# Antibody variants against a plasmid stabilization system protein

The target is a plasmid stabilization system protein from Hyphomicrobiales: MRTLRYTPRSVAQIDRALAYVAAESPRGASNIRARVLTILTMLRERPAAGRPTSRALVRRVVVTPYPYVLDYRVTATEIVVLRFRPAARRPPN

The starting antibody Fv, with each chain numbered sequentially, is: VH: QVQLVQSGAEVKKPGSSVKVSCKASGGSFKYSTFHWVRQAPGQGLEWMGGIMPSLGLTDYNQRFKGRVTITADESTSTAYMELSSLRSEDTAVYYCARTIYTGPDPDGFQYWGQGTLVTVSS VL: DIVMTQTPLSLSVTPGQPASISCRSSQSLLDDDGDTYLHWYLQKPGQSPQLLIYFVSKRYSGVPDRFSGSGSGTDFTLKISRVEAEDVGVYYCMQQLEYPYTFGQGTKLEIK

In silico complex, binder last:
Amino acid sequence: MRTLRYTPRSVAQIDRALAYVAAESPRGASNIRARVLTILTMLRERPAAGRPTSRALVRRVVVTPYPYVLDYRVTATEIVVLRFRPAARRPPN
Amino acid sequence: QVQLVQSGAEVKKPGSSVKVSCKASGGSFKYSTFHWVRQAPGQGLEWMGGIMPSLGLTDYNQRFKGRVTITADESTSTAYMELSSLRSEDTAVYYCARTIYTGPDPDGFQYWGQGTLVTVSS
Amino acid sequence: DIVMTQTPLSLSVTPGQPASISCRSSQSLLDDDGDTYLHWYLQKPGQSPQLLIYFVSKRYSGVPDRFSGSGSGTDFTLKISRVEAEDVGVYYCMQQLEYPYTFGQGTKLEIK
């Protein structure tokens, strides 16, 4: 299994999101946290599970059922969490 | 007011372990990151590792090769760093540092403890 | 590891005169999101380090405006427009782009 690594940007984004939710719902924040950890564990076993992005070697997974996306890079030895952002709303094409 | 208070100085023998504490007050302990930085006498700063209590995740400087364990206890708002298999070159001041991302300054090691001198001698 | 190289390693400045400290990284510190992960700290004699500048040029809360940071990519500069006695200490640049986070060797500023 690959090791997990986090960029400073991704840590900041995760902490901001969880703190924001926790201000109104500590249990909601706990549930999102648990889901994030479950996804990261799954990615160590199946690093290609996320969809490709326009950036080489960068993949995206949706933190279902929550409205967040997580971008990550796969290396030979690591899963590197790059971003954690609210899911963008886009008009259907 | 954010404050970090570290445990007192320690004198250790080679081959033993030391565990330094860092008690945080102010801000959200869970939604901040804590880092450990050491400084040997007359030398510069060396990052040892850090912890993200919100996810319970840790990152280490690999030059310590598993000798460092960093933990956090949310119930006491205290971060810990344990260094094992101590050598004379581990003699240093050990600092804890903290980043709170939800404030007006979104990055950098914003708050530092007073430092803990660990002396390793036979 | 990203190597951070500071010059000079020591400087002696008459009060009221400017000072300039250079920091060079072995690779670009620019992140894909447009931020450059270069920070500056001051360690005054007998004290813990304190944050001065983050993201190259942003002053931490409470830092006087005589401190300014600049640079991009791999080359960075900290400037003090008018050195004061309380500015004495060792200045460190640090990268926070990739693990392990690394510091420059430090630049000792003294008053002459």

All structures and outcomes here are predicted, not measured, and real binding may differ.

## The heavy-chain loops

Q: Heavy-chain Tyr101 rests against target Val11, Ala12 and Arg16, with a backbone hydrogen bond to Arg16, while heavy-chain Asp107 grazes target Pro8. How do Y101R and D107V together affect the bound state?

A: The modelled bound state is greatly destabilised, and no reliable pose emerges. Placing arginine beside target Arg16 plausibly trades ring packing for charge repulsion, though neither mutation is tested alone.

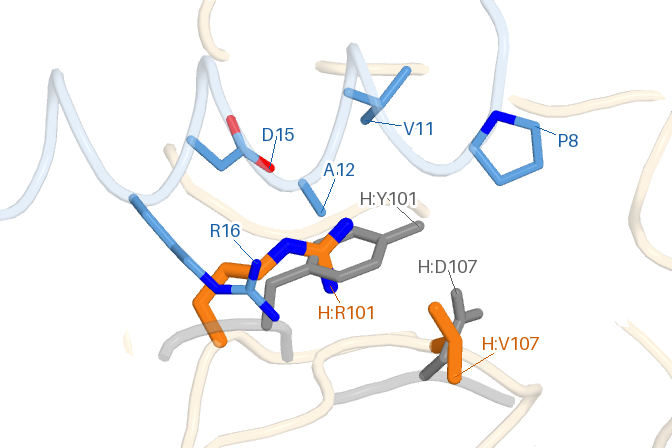
Heavy-chain Y101R and D107V overlaid on the earlier pose, with old side chains gray, new ones orange, and target Pro8, Val11, Ala12, Asp15 and Arg16 blue. Throughout, dashed lines are the polar contacts of just the one model drawn; the description keeps to bonds found in a majority of the models.

Q: Heavy-chain Pro53, in CDR-H2, has no lasting target contact. Would P53V hurt the binder's grip?

A: No, it is predicted to improve it, and this variant becomes the current lead. Valine makes no lasting contact either, but heavy-chain Pro106 gains a backbone hydrogen bond to target Arg16. Removing proline's backbone constraint may let the loops settle differently.

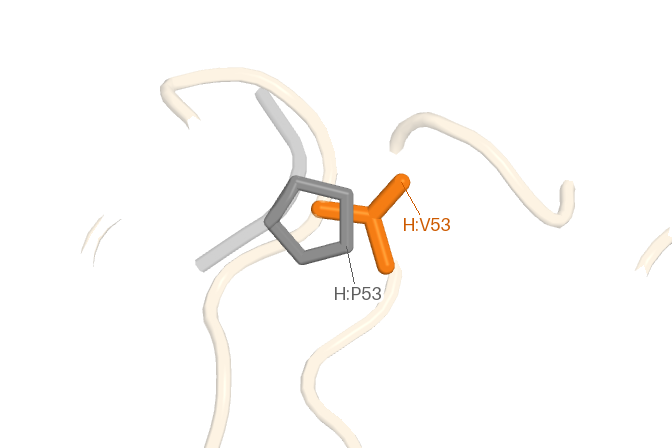
Heavy-chain P53V, with no target residue near enough to draw.

## The acidic light-chain loop and CDR-H3

Q: Light-chain Asp31 lies against target Arg9 and forms a salt bridge with it. What does D31S do to affinity?

A: Nothing meaningful; predicted affinity holds steady, and the mutation is not kept. Serine only brushes target Arg9, and light-chain Asp32 loses its salt bridge to target Arg55. Other aspartates in this loop may compensate.

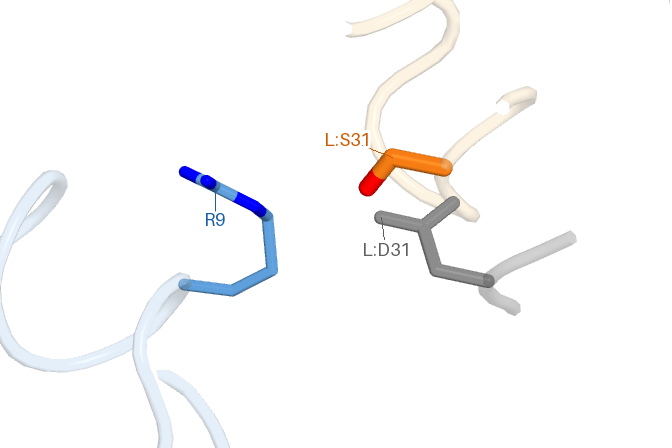
Light-chain D31S beside target Arg9.

Q: Heavy-chain Phe109 has no stable target contact, while light-chain Asp32 forms salt bridges with target Arg55 and Arg83. How does a variant with F109L and D32Q compare with the current lead?

A: It is predicted to outperform the lead, and both mutations carry forward. Light-chain Gln32 hydrogen-bonds to both arginines and leans on Arg55, so a neutral polar group seems sufficient. Light-chain Asp33 gains packing against target Arg9, while heavy-chain Pro106 loses its hydrogen bond. Heavy-chain Leu109 makes no stable contact but could act indirectly, so the credit cannot be assigned.

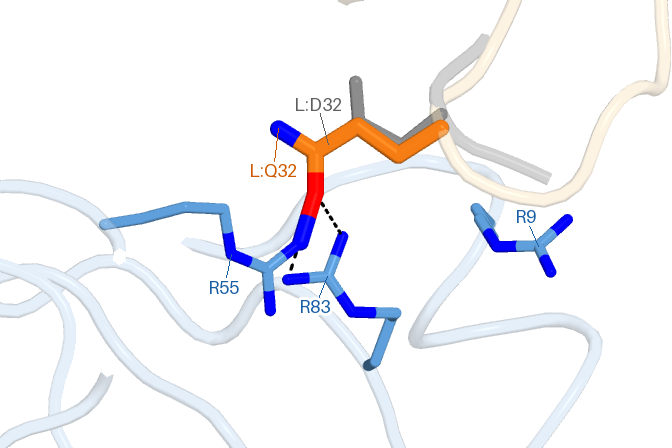
Light-chain D32Q with target Arg9, Arg55 and Arg83.

Q: Heavy-chain Asp107 now forms a salt bridge with target Arg16. What is the predicted binding consequence of D107W?

A: None. Tryptophan covers target Pro8, Arg9 and Ala12, but the salt bridge goes, as does some packing elsewhere, including heavy-chain Tyr101 against target Arg16. Gains and losses probably cancel, and aspartate stays.

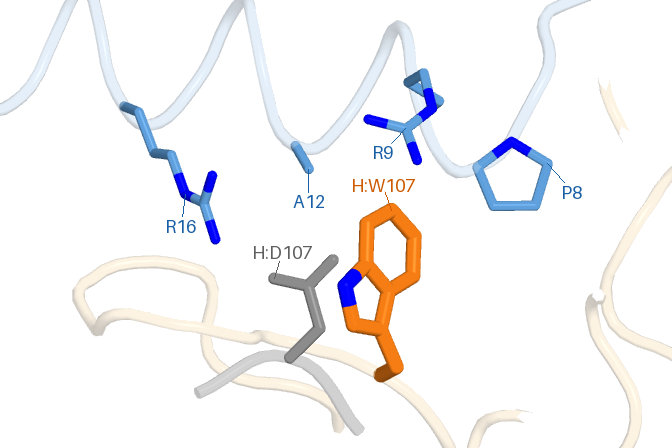
Heavy-chain D107W with target Pro8, Arg9, Ala12 and Arg16.

## CDR-H2 and the target's arginine patch

Q: Heavy-chain Leu55 nestles among target Ile14, Arg33 and Leu37, all in helices. How would you characterise the impact of L55I on the bound state?

A: The computed bound state is destabilised. Of those three partners, isoleucine retains only Ile14, and several CDR-H3 contacts shift. Although equally large, it branches nearer the backbone, which probably fits this hydrophobic patch less well.

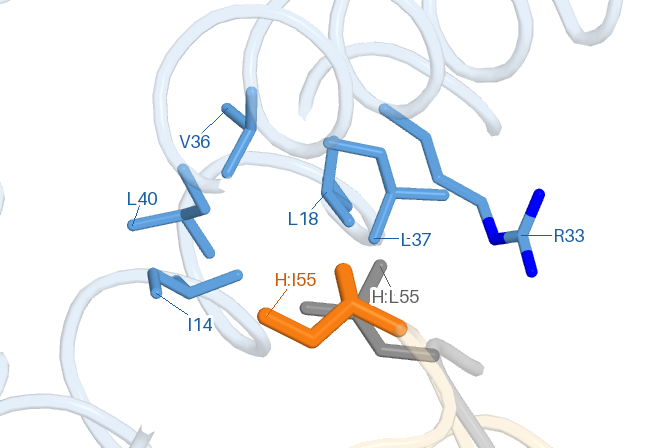
Heavy-chain L55I among target Ile14, Leu18, Arg33, Val36, Leu37 and Leu40.

Q: Heavy-chain Leu57 touches target Tyr6. Light-chain Asp33 lies against target Arg9 and forms salt bridges with Arg9 and Arg85. Would L57M with D33N hurt the binder's grip?

A: Yes, predicted binding weakens sharply. Methionine still touches target Tyr6, but asparagine only skims target Arg9, Gln13 and Arg83, and heavy-chain Asp107 loses its salt bridge. Removing the negative charge is the likelier cause, although the pairing leaves that unproven.

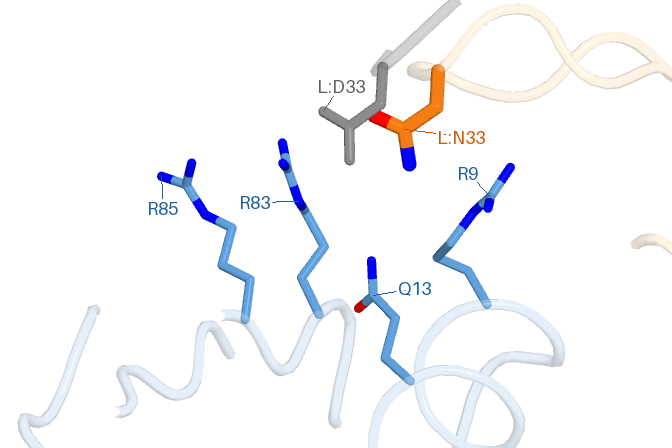
Light-chain D33N with target Arg9, Gln13, Arg83 and Arg85.

## Along the target's first helix

Q: Heavy-chain Tyr101 lies across target Ala12, Asp15 and Arg16 in the current lead. What does Y101F do to affinity?

A: Predicted affinity holds steady, and tyrosine stays. Phenylalanine meets the same three residues, suggesting that the ring matters more than the hydroxyl.

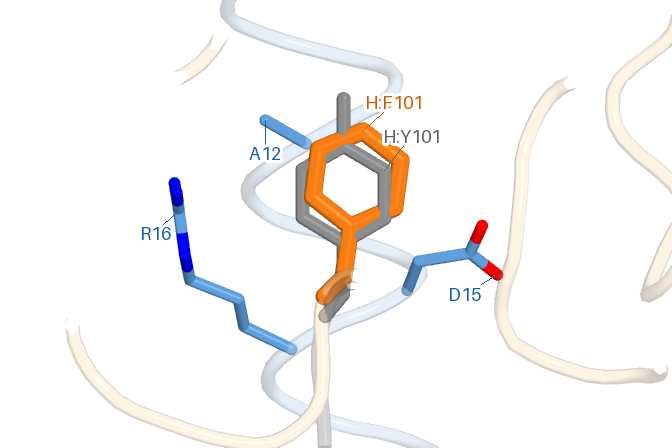
Heavy-chain Y101F with target Ala12, Asp15 and Arg16.

Q: Heavy-chain Tyr31, in CDR-H1, covers target Leu18, Ala19 and Ala22. How does Y31I compare with the current lead?

A: It is expected to underperform the lead. Isoleucine touches target Asp15, Leu18 and Ala19 but misses Ala22. Elsewhere, heavy-chain Leu55 reaches target Val36 and heavy-chain Glu74 gains a salt bridge to target Arg33. The contacts alone do not explain the decline.

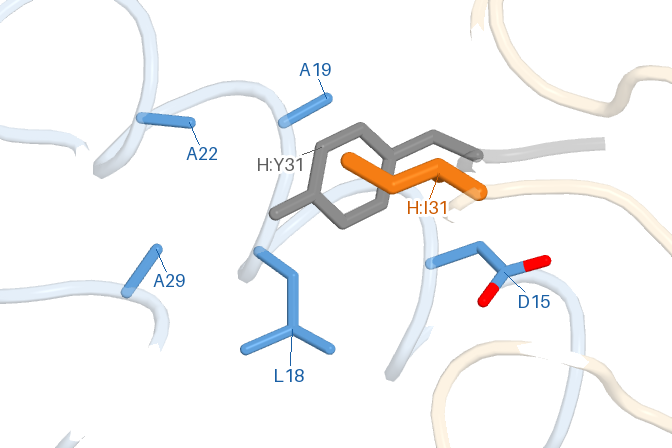
Heavy-chain Y31I with target Asp15, Leu18, Ala19, Ala22 and Ala29.

Q: Heavy-chain Y31N replaces that same ring over target Leu18, Ala19 and Ala22 with an amide. In brief, what is the predicted binding consequence?

A: Steep decline. Asparagine holds only target Ala19, heavy-chain Thr102 loses contact with that alanine, and heavy-chain Lys30 approaches the likewise positive target Arg33. A small polar group is probably a poor cover for this nonpolar surface.

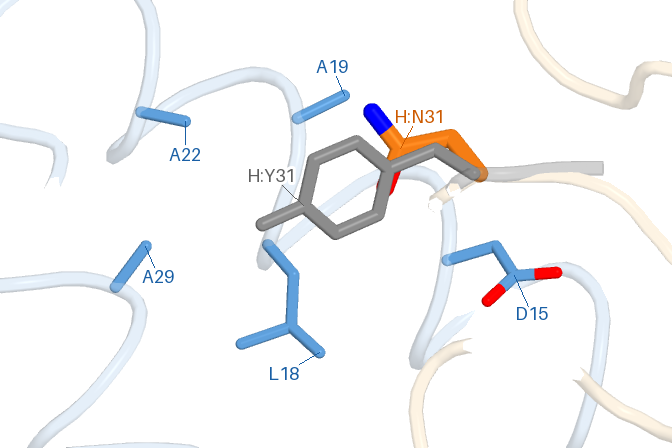
Heavy-chain Y31N with target Asp15, Leu18, Ala19, Ala22 and Ala29.

Q: Heavy-chain Pro106 makes only glancing contact with target Arg16. What impact does P106V have on the bound state?

A: Its modelled stability is essentially unaltered, so proline stays. The valine backbone hydrogen-bonds to target Arg16, but three links disappear: heavy-chain Asp107 to target Arg16, light-chain Gln32 to target Arg83, and light-chain Asp33 to target Arg85. The exchange apparently brings no net benefit.

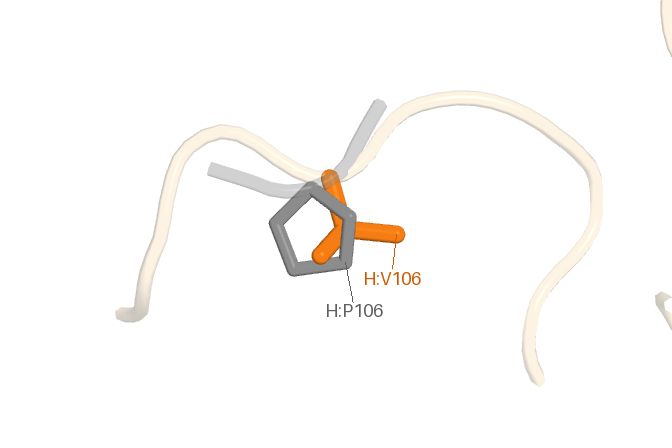
Heavy-chain P106V, with no target residue near enough to draw.

Q: Heavy-chain Tyr101 sets its ring against target Ala12, Asp15 and Arg16. Would Y101L hurt the binder's grip?

A: Yes, it is predicted to weaken binding greatly. Leucine touches target Val11 and Ala12 but gives up Asp15 and Arg16, and heavy-chain Asp107 loses its salt bridge. Since phenylalanine is tolerated, the site seems to need a flat aromatic face, which can lie along an arginine in a way leucine cannot.

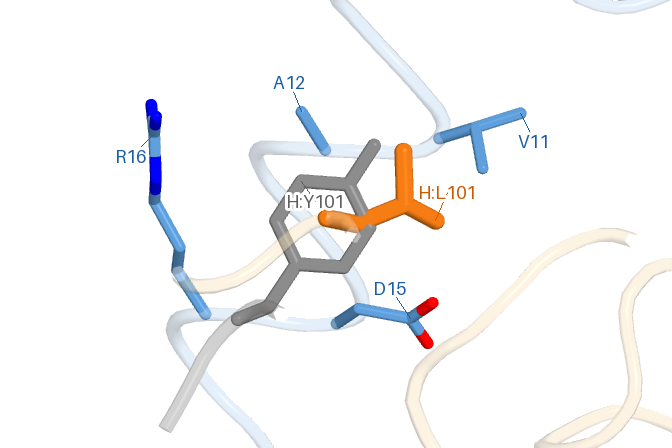
Heavy-chain Y101L with target Val11, Ala12, Asp15 and Arg16.

## The target's first strand and nearby Arg9

Q: Heavy-chain Leu57 contacts target Tyr6, in a strand. What does L57Y do to affinity?

A: It raises predicted affinity, and this variant becomes the current lead. The new tyrosine lies against target Arg5 and Tyr6 and hydrogen-bonds to the Tyr6 backbone, while heavy-chain Leu55 also reaches target Tyr6. A ring with a polar tip probably suits a strand that offers both side chains and an available backbone group.

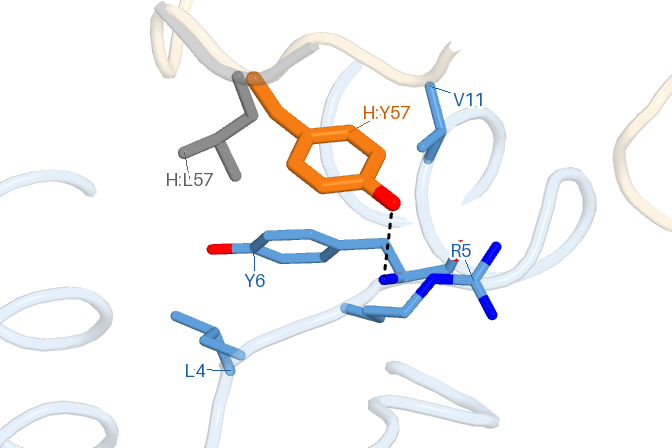
Heavy-chain L57Y with target Leu4, Arg5, Tyr6 and Val11.

Q: Light-chain Tyr37 just brushes target Arg9. How does Y37T compare with the current lead?

A: It is predicted to roughly match the lead and is not adopted. Threonine makes no lasting target contact, while heavy-chain Asp105 gains a backbone hydrogen bond to target Arg16. This ring apparently contributes little.

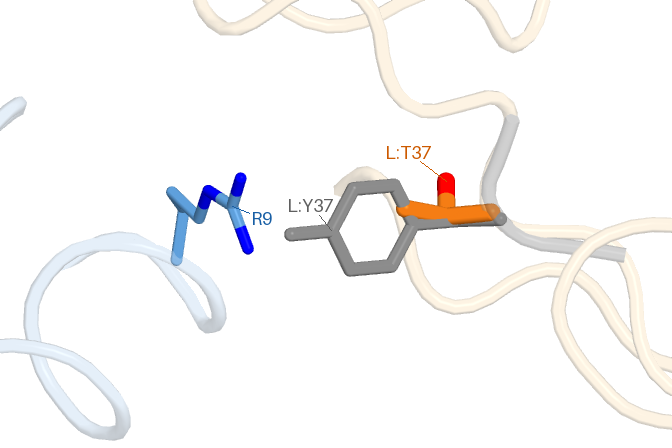
Light-chain Y37T near target Arg9.

Q: Light-chain Asp35 pairs with target Arg9 in the starting design but has no stable contact in the current lead. What is the predicted binding consequence of D35G?

A: None. Glycine makes no stable contact either. Heavy-chain Asp105 gains a salt bridge to target Arg9 as heavy-chain Asp107 loses its own to target Arg16. The light-chain aspartate seems dispensable here, though it is retained.

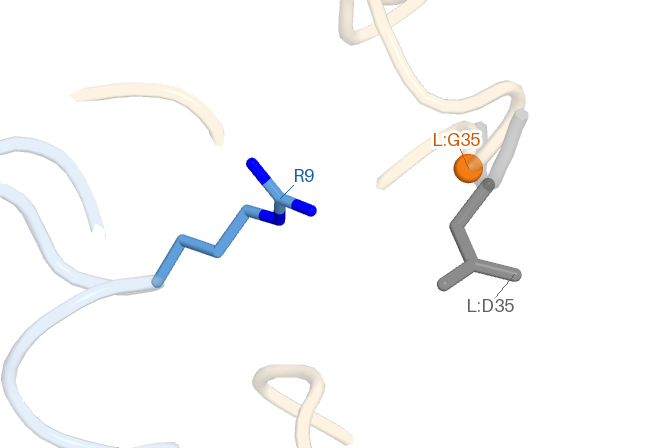
Light-chain D35G near target Arg9.

## CDR-H1 and the helix surface

Q: Heavy-chain Tyr31 still spans target Leu18, Ala19 and Ala22. How would you characterise the impact of Y31V on the bound state?

A: Its computed stability is about the same, and tyrosine stays. Valine touches target Asp15, Leu18 and Ala19, so neither a ring nor contact with Ala22 appears essential. Isoleucine reaches the same residues yet fares worse, a difference these contacts leave unexplained.

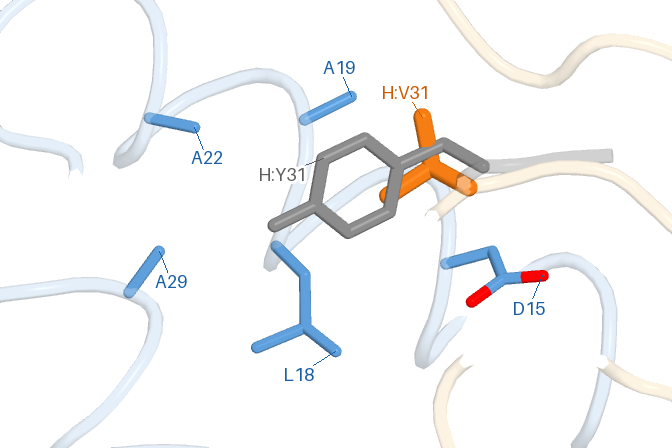
Heavy-chain Y31V with target Asp15, Leu18, Ala19, Ala22 and Ala29.

Q: Heavy-chain Tyr31 covers that same patch, and neighbouring heavy-chain Ser32 grazes target Asp15. Would Y31L with S32M hurt the binder's grip?

A: Yes, it is expected to weaken binding. Leucine keeps target Leu18 and Ala19, methionine finds no steady partner, and heavy-chain Lys30 again nears target Arg33. Charge repulsion may contribute, but either mutation could be responsible.

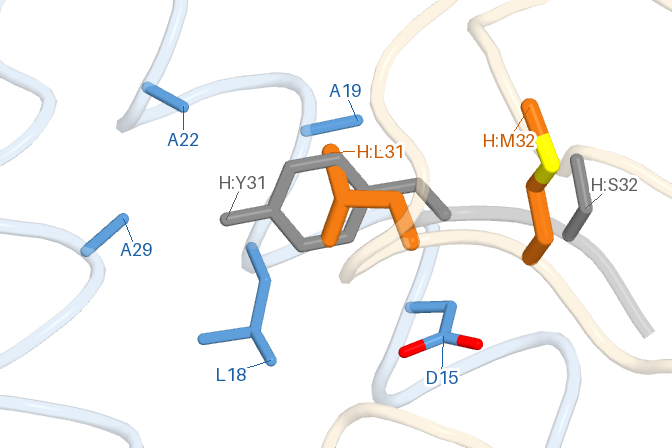
Heavy-chain Y31L and S32M with target Asp15, Leu18, Ala19, Ala22 and Ala29.

## The whole interface

The best design, predicted to be far better than the start, carries heavy-chain P53V, L57Y and F109L and light-chain D32Q: VH: QVQLVQSGAEVKKPGSSVKVSCKASGGSFKYSTFHWVRQAPGQGLEWMGGIMVSLGYTDYNQRFKGRVTITADESTSTAYMELSSLRSEDTAVYYCARTIYTGPDPDGLQYWGQGTLVTVSS VL: DIVMTQTPLSLSVTPGQPASISCRSSQSLLDQDGDTYLHWYLQKPGQSPQLLIYFVSKRYSGVPDRFSGSGSGTDFTLKISRVEAEDVGVYYCMQQLEYPYTFGQGTKLEIK

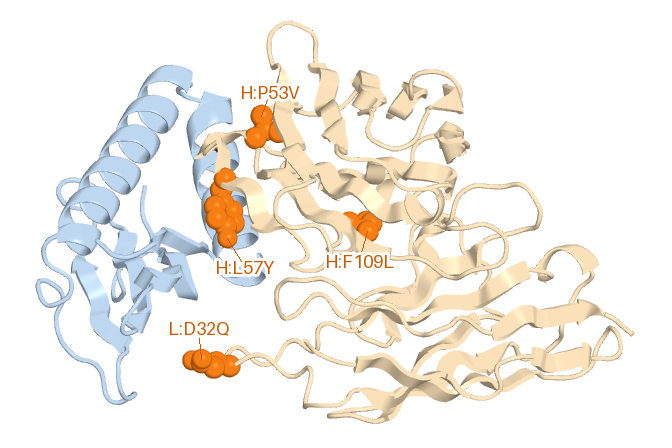
The final complex, with the target pale blue, the binder pale orange and side chains that differ from the start as orange spheres.

On the heavy chain, the predictions favour an aromatic ring at 101 against target Ala12, Asp15 and Arg16, leucine at 55 among target Ile14, Arg33 and Leu37, and tyrosine at 57 along the target's first strand. Position 31 accepts tyrosine or valine over target Leu18 and Ala19, and valine is preferred to proline at 53, probably for an indirect reason.

On the light chain, they favour a polar, partly acidic loop facing the target's arginines. Aspartate at 33 appears the charge most worth keeping, though the evidence comes from a paired change. Positions 31, 32 and 35 each tolerate a neutral residue in the variants tried.

The predictions argue against leucine, and probably arginine, at heavy-chain 101, isoleucine at heavy-chain 55, and asparagine or isoleucine at heavy-chain 31. At these sites, side-chain shape appears to matter alongside hydrophobicity.